The target is a response regulator transcription factor from an Anaerolineae bacterium, and the sequence used here may be just one domain of it. Its binding site centered on a largely hydrophobic helical surface, flanked by loops, strands and charged side chains.

Target: MTNSPVIRVMIVDDHPQVRRGLGVFLELWDDFLFVGEADNGEKAVALVEELQPHVILMDLVMPVMDGVTATRIIRHNYPNVQIVVLTSTIDIEVIQEALDAGAKTYMLKNVTIDTMAKTIRSAASD

Starting nanobody: QVQLQESGGGTVQPGGSLKLSCSAAPESLIGINILGWFRQAPGQEREFVAGINPEDGIAYYADSVKGRFTISRDNAMNAVYLQMNSVKAEDTAVYYCAAIRIVRGRGSKEKTIYWGQGTQVTVSS

Predicted starting complex, target first:
């Protein structure tokens, strides 16, 4: 591949506005591609092989399968896929569980789009 | 073809306020995913300032302006506004309205940006 690299981003959140809105805004930058979405952890696990994401933005509190459980499964089965927790609130114990499960870092949903882009780029480069 | 008309630029004192406007013909915004503002200061690259999704009204901001600038949309007027409060010397730039169309294919995207002509904002004492 002789052209610019593209970071493939998947968004997992049970709120459709978060998934659709953020996915479109991330594509403002040429180095991101929004490759897919899931509304719970179980669907996210099922889609990773097909979507081939480099970075997953993973909400923690979701029905069916939560983000900590999904992080653990994805990191075990797909160690090259990085996970950034995307959360509405700071619950330090749950965030730490996600980090222990293999998430690279976390950020709040209300950070600026610049900060979010920088975080995704950092996670993908490691 | 999307044609954008900007207004509202000018000189403002530090700590002051200014409101920028951008309008387009109604039919020219069909398929536009993001309406927003970029700026370019002398010797710098053009940078994103703020953007809004015209369908759901959700707005996003750059670090440098969050808390000071507000983007809003008037659906009836097909206009987008940038309210600039608490302006600083580093806000001096040409401000460009932008309409952005994103079309996704399988594993790819195609992005087209329609630019306005730009309006100068100068923050000086």
């Amino acid at each position: 591949m002789t052209n610019s690299p593209v970071i493939r981003v998947m968004i997992v959140d049970d709120h459709p506005q978060v998934r659709r809105g953020l996915g479109v805004f991330l594509e403002l930058w040429d180095d991101f591609l929004f490759v897919g979405e899931a509304d719970n952890g179980e669907k996210a696990v099922a889609l990773v092989e097909e979507l081939q994401p480099h970075v997953i933005l993973m909400d923690l509190v979701m029905p069916v399968m939560d983000g900590v459980t999904a992080t653990r499964i994805i990191r075990h089965n797909y160690p090259n896929v990085q996970i950034v927790v995307l959360t509405s609130t700071i619950d330090i114990e749950v965030i730490q569980e996600a980090l222990d499960a293999g998430a690279k870092t976390y950020m709040l949903k209300n950070v600026t789009i610049d900060t979010m882009a920088k975080t995704i780029r950092s996670a993908a480069s490691d | 073809q999307v044609q954008l008309q900007e207004s509202g630029g000018g000189t403002v004192q530090p700590g002051g306020s200014l409101k920028l406007s951008c309008s387009a013909a109604p039919e020219s915004l069909i398929g536009i995913n993001i309406l927003g503002w970029f700026r370019q200061a002398p010797g710098q690259e053009r940078e994103f300032v703020a953007g809004i999704n015209p369908e759901d009204g959700i707005a996003y901001y750059a670090d440098s302006v969050k808390g000071r600038f507000t983007i809003s949309r008037d659906n009836a007027m097909n206009a987008v506004y940038l309210q600039m409060n608490s302006v600083k010397a580093e806000d001096t730039a040409v401000y460009y309205c932008a309409a952005i169309r994103i079309v996704r294919g399988r594993g790819s995207k195609e992005k087209t940006i329609y630019w306005g002509q730009g309006t100068q904002v100068t923050v000086s004492s």

Residues are numbered sequentially along each chain, with no antibody scheme. All structures and binding outcomes here were computed, not measured.

At the start, the binder's Ile34, Phe48 and Tyr60 covered a patch formed by the target's Leu22, Val24, Phe25, Leu28 and Ile113. Binder framework residues Tyr61, Asp63 and Lys66 hydrogen-bonded along target residues 110 to 115, while CDR3 lay around the target's Glu27.

## Candidate 1: I58L+I102L+G107N

Scored against the target, I58L+I102L+G107N showed essentially no change in predicted affinity. Leu58, in CDR2, rested on the target's Gln17 as isoleucine had. In CDR3, Leu102 moved from the target's Glu27 to Val24, and Asn107 hydrogen-bonded to the target's Arg8. The new contacts brought no net benefit, and the starting design stayed.

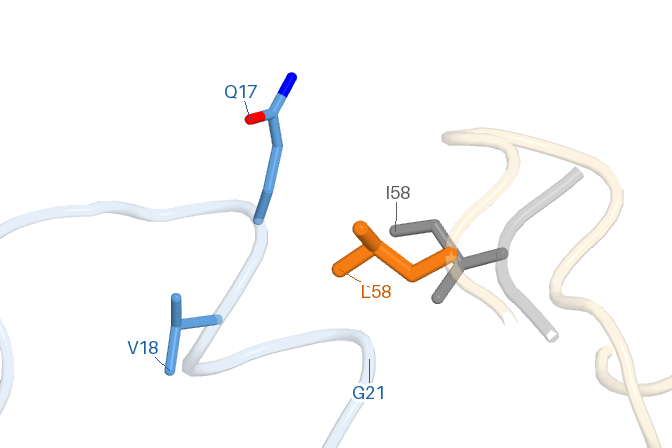
I58L near the target's Gln17, Val18 and Gly21, with the old side chain gray, the new one orange and target residues blue. The close-ups each come from a single predicted structure, whose polar contacts are dashed; some don't hold up in repeat predictions, and the text doesn't count them.

## Candidate 2: G51S+R104K+G107Q

Relative to the best design so far, G51S+R104K+G107Q made a far poorer predicted binder. Gly51, in CDR2, had grazed the target's Phe25, and Arg104 had formed a salt bridge with its Glu27. Lysine kept that charge, but the variant could not be placed reliably, leaving the cause unclear.

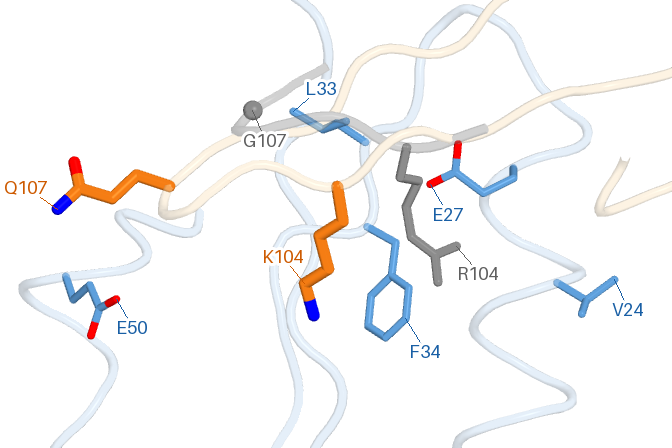
R104K and G107Q near the target's Glu27, Leu33 and Phe34.

## Candidate 3: Y60I

Y60I was predicted to reduce affinity. Tyr60, in CDR2, had lain against the target's Gly21, Leu22, Phe25 and Ile113 and hydrogen-bonded to the Leu22 backbone. With isoleucine, no dependable binding mode emerged. Hydrophobicity alone was apparently insufficient without the ring's reach and its hydroxyl.

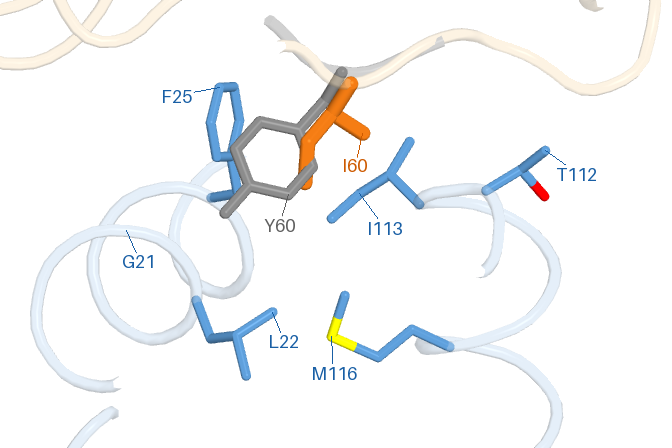
Y60I among the target's Gly21, Leu22, Phe25 and Ile113.

## Candidate 4: G51L+Y60T+K109N

G51L+Y60T+K109N brought a large loss in predicted affinity, and no trustworthy structure. It removed both the Tyr60 ring and CDR3's Lys109, which had hydrogen-bonded to the target backbone at Glu27, Trp29 and Phe32. Either loss could have mattered, as could added bulk at position 51.

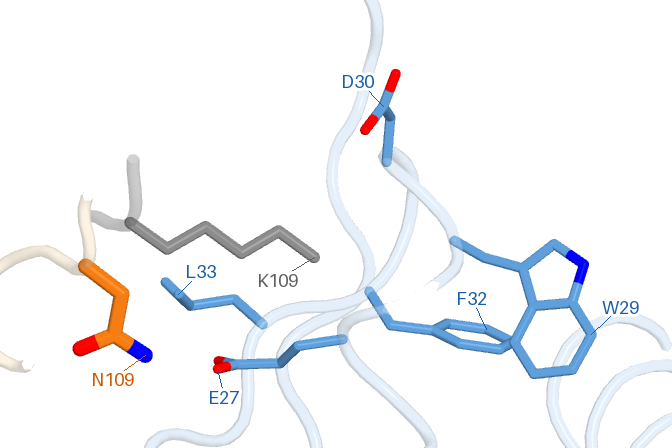
K109N, overlaid on the earlier design's pose, beside the target's Glu27, Trp29 and Phe32.

## Candidate 5: N33Q+R104N+G107D

N33Q+R104N+G107D made a better predicted binder and became the best design so far. Gln33, in CDR1, kept the contact with the target's Val24. Asn104 traded arginine's salt bridge for hydrogen bonds to the target's Glu27 and Phe34 backbone, while Asp107 paired with the target's Arg8.

The binder's Glu55 and Arg106 also gained salt bridges, to the target's Arg20 and Glu50 respectively. Better charge matching may have helped, though no single mutation could be credited.

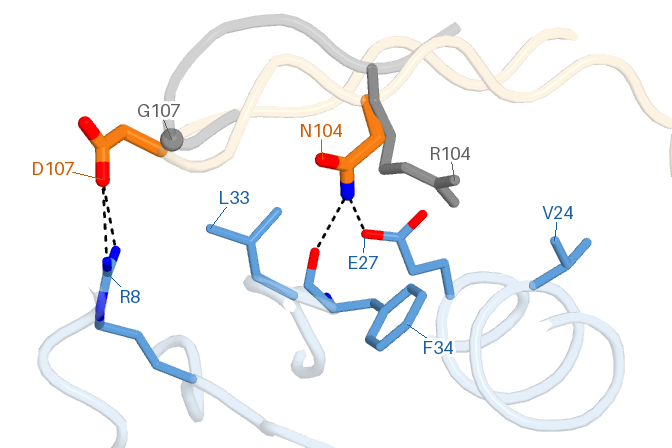
R104N and G107D near the target's Arg8, Glu27 and Phe34.

## Candidate 6: I34V+E55Q+S108L

I34V+E55Q+S108L was predicted to be strongly affinity-reducing. It shortened a CDR1 side chain resting on the target's Val24 and Phe25, neutralized the partner of its Arg20, and added bulk near its Leu33. No convincing complex emerged to show which mattered.

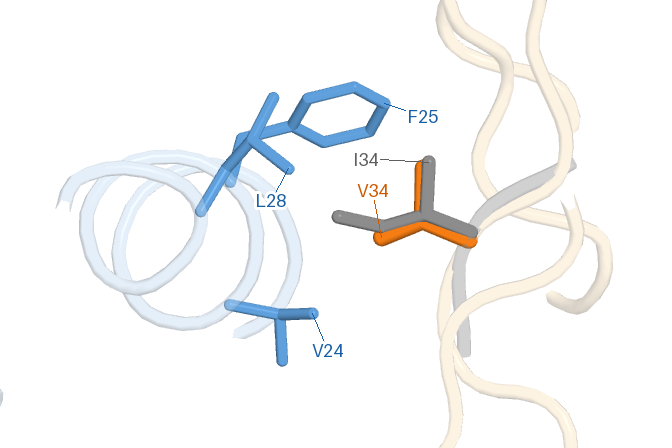
I34V, overlaid on the earlier design's pose, beside the target's Val24, Phe25 and Leu28.

## Candidate 7: D56Y

D56Y gave a gain in predicted affinity and was carried forward. Asp56, in CDR2, had only brushed the target's Gln17 and Gly21, whereas tyrosine lay against Pro16, Gln17 and Arg20. The broad ring probably covered helix surface that a short, charged side chain could not.

Nearby, the binder's Ile58 shifted from the target's Gln17 to Gly21, and Tyr60 exchanged Gly21 for Met116. The gain came despite losing Glu55's salt bridge.

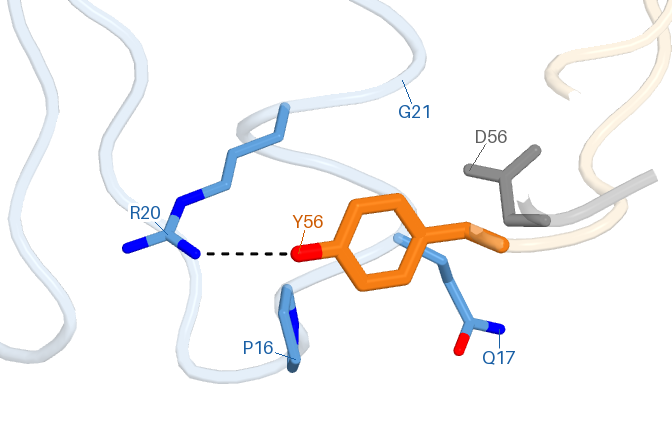
D56Y beside the target's Pro16, Gln17, Arg20 and Gly21.

## Candidate 8: Q33Y+I34Y+S108M

Against the best design so far, Q33Y+I34Y+S108M made a much weaker predicted binder. Tyr33 lost its hold on the target's Val24, Tyr34 reached Glu27 but left Phe25, and Met108 touched Arg8. The whole binder shifted, gaining framework contacts around the target's Trp29 and Asp30 but losing several in CDR2. The larger side chains may have disturbed the fit.

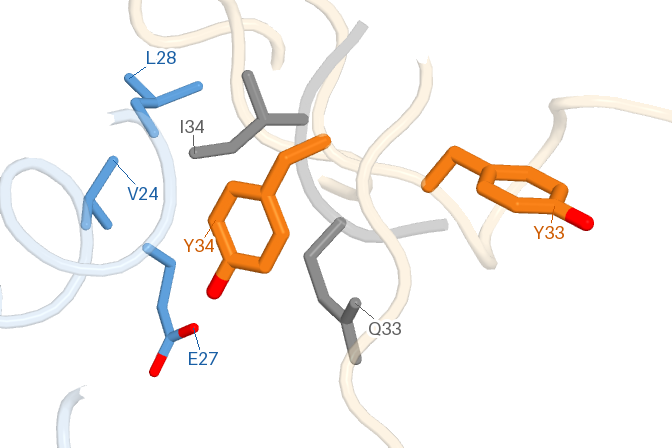
I34Y and Q33Y near the target's Val24, Glu27 and Leu28, with the old binder overlaid on the new pose.

## Candidate 9: R106N+D107I+K109N

R106N+D107I+K109N was predicted to cut affinity sharply. Asn106 made no lasting contact, and Ile107 gave up the salt bridge with the target's Arg8. Asn109 still hydrogen-bonded to the target's Glu27 but lost lysine's bonds to the Trp29 and Phe32 backbone. Binder Asn104 also lost its bond to Glu27. Dismantling this polar network probably explained the drop.

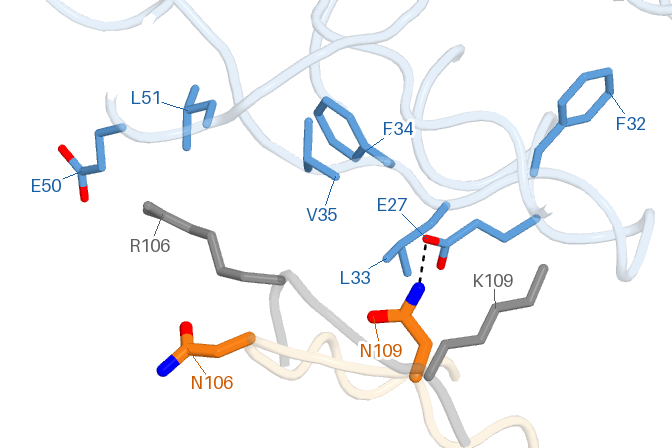
K109N and R106N near the target's Glu27, Phe32, Leu33 and Glu50.

## Candidate 10: N53R+I58G+Y60I

N53R+I58G+Y60I produced a loss in predicted affinity. In a shifted pose, CDR2's Arg53 gained a salt bridge with the target's Glu27 and a bond to its Gly23 backbone. However, Gly58 had no side chain to cover the target's Gly21, and Ile60 no longer reached Leu22 or Met116. The new polar contacts apparently did not offset the lost packing.

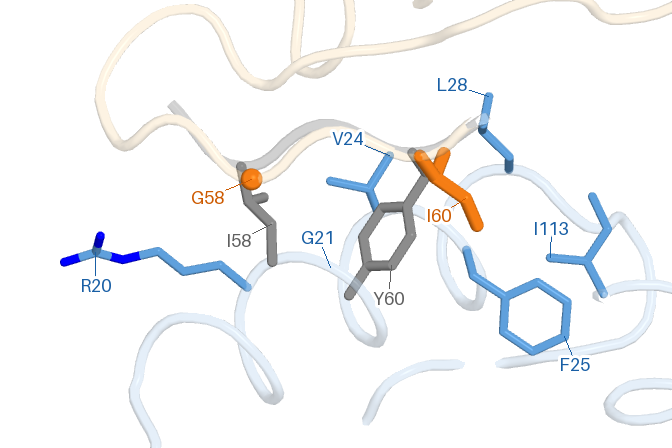
Y60I and I58G near the target's Gly21, Val24, Phe25 and Ile113, with the old binder overlaid on the new pose.

## Candidate 11: K109L

K109L alone made a far poorer predicted binder. Leucine sat against the target's Glu27 and Leu33 but could not replace the hydrogen bonds to the Glu27, Trp29 and Phe32 backbone, and a new bond from binder Lys111 did not compensate. Backbone carbonyls clustered near a helix end suit a long, positively charged donor, which would also explain why asparagine variants fared badly.

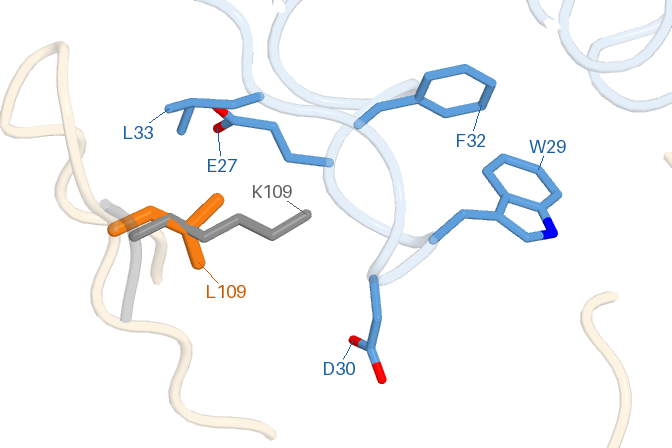
K109L beside the target's Glu27, Trp29, Phe32 and Leu33.

## Candidate 12: I58L+I100T+I102Q

I58L+I100T+I102Q was predicted to weaken binding greatly, and its placement was uncertain. In CDR3, Ile100 had skimmed the target's Leu28, and Ile102 had rested on Val24 and Glu27. Since I58L appeared earlier in a neutral combination, making these isoleucines polar was the likelier cause.

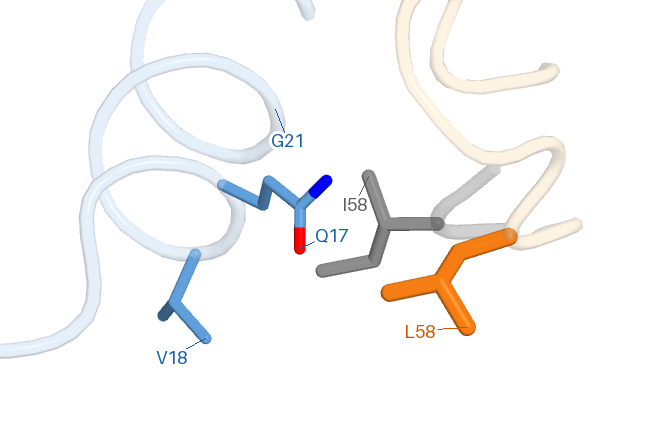
I58L near the target's Gln17, Val18 and Gly21.

## Candidate 13: E110N

E110N left predicted affinity about the same and was not kept. Neither side chain at this CDR3 position held a steady contact with the target, so the charge probably mattered little.

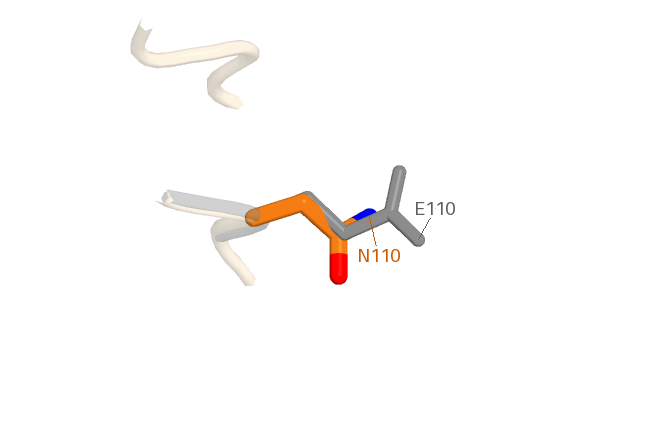
E110N, with no target residue close enough to draw.

## Candidate 14: G51F+I58Y+R106W

G51F+I58Y+R106W made a much worse predicted binder, with no credible pose. It put aromatic rings at positions that had been near the target's Phe25, Gly21 and Leu33, respectively. Crowding was plausible. Every candidate replacing Gly51 fared this badly, though always alongside other mutations.

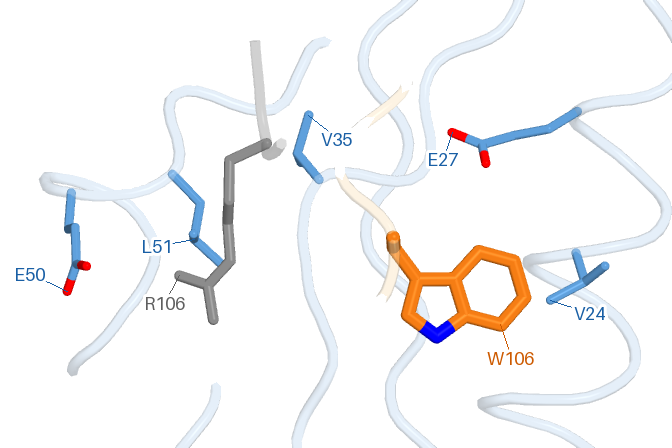
R106W, overlaid on the earlier design's pose, near the target's Val35, Glu50 and Leu51.

## Candidate 15: I30V+N53L+R106G

I30V+N53L+R106G was predicted to enhance affinity and was kept. Asn53 had only skirted the target's Gly21 and Phe25, while leucine settled against both and Val24. Val30, in CDR1, stayed clear of the target, and Gly106 remained peripheral.

Binder framework residues Phe38 and Phe48 gained the target's Leu28 and Trp29, respectively, as other contacts nearby rearranged. Leu53 filling out the hydrophobic patch was the likeliest explanation, though it was never tested alone.

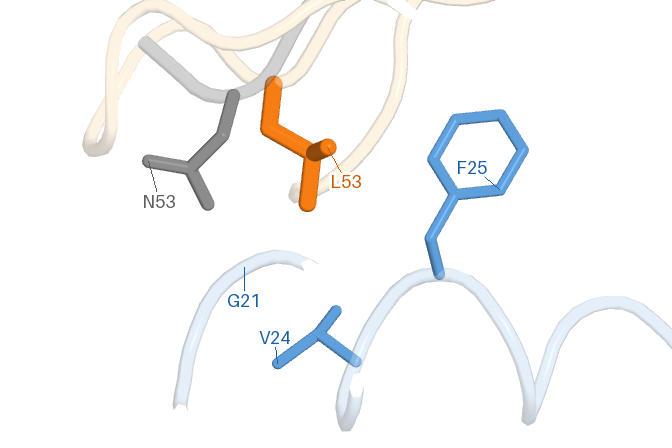
N53L beside the target's Gly21, Val24 and Phe25.

## What the predictions favor

The best design overall combined I30V+N33Q+N53L+D56Y+R104N+R106G+G107D. It was predicted to bind far better than the start, with a confidently modelled interface.

Final nanobody: QVQLQESGGGTVQPGGSLKLSCSAAPESLVGIQILGWFRQAPGQEREFVAGILPEYGIAYYADSVKGRFTISRDNAMNAVYLQMNSVKAEDTAVYYCAAIRIVNGGDSKEKTIYWGQGTQVTVSS

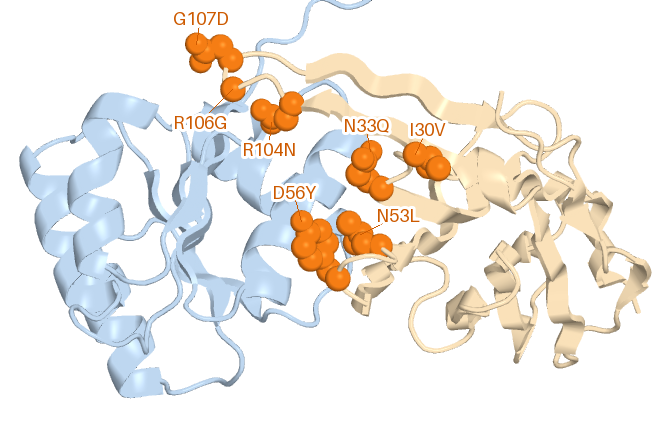
The final complex, with the target pale blue, the binder pale orange and the side chains that differ from the start as orange spheres.

The predictions favor hydrophobic coverage of the target's helix, ringed by well-placed polar groups. Single mutations gave the clearest evidence: the binder did best with tyrosine at 60 against the target's Leu22, Phe25 and Ile113, tyrosine at 56 along Arg20, and lysine at 109 bonding to the backbone of Glu27, Trp29 and Phe32.

Combined mutations suggested leucine at binder position 53 over the target's Val24 and Phe25, asparagine at 104 by Glu27, and aspartate at 107 facing Arg8. The framework contacts from Phe48, Tyr61, Asp63 and Lys66, and CDR3's Lys111 salt bridge to the target's Asp30, were present in both the starting and final designs but never tested.

The predictions argue against shrinking the binder's Tyr60 or replacing Lys109 with a neutral residue. More tentatively, they discourage enlarging Gly51, putting aromatic bulk at 33 and 34, or making Ile100 and Ile102 polar.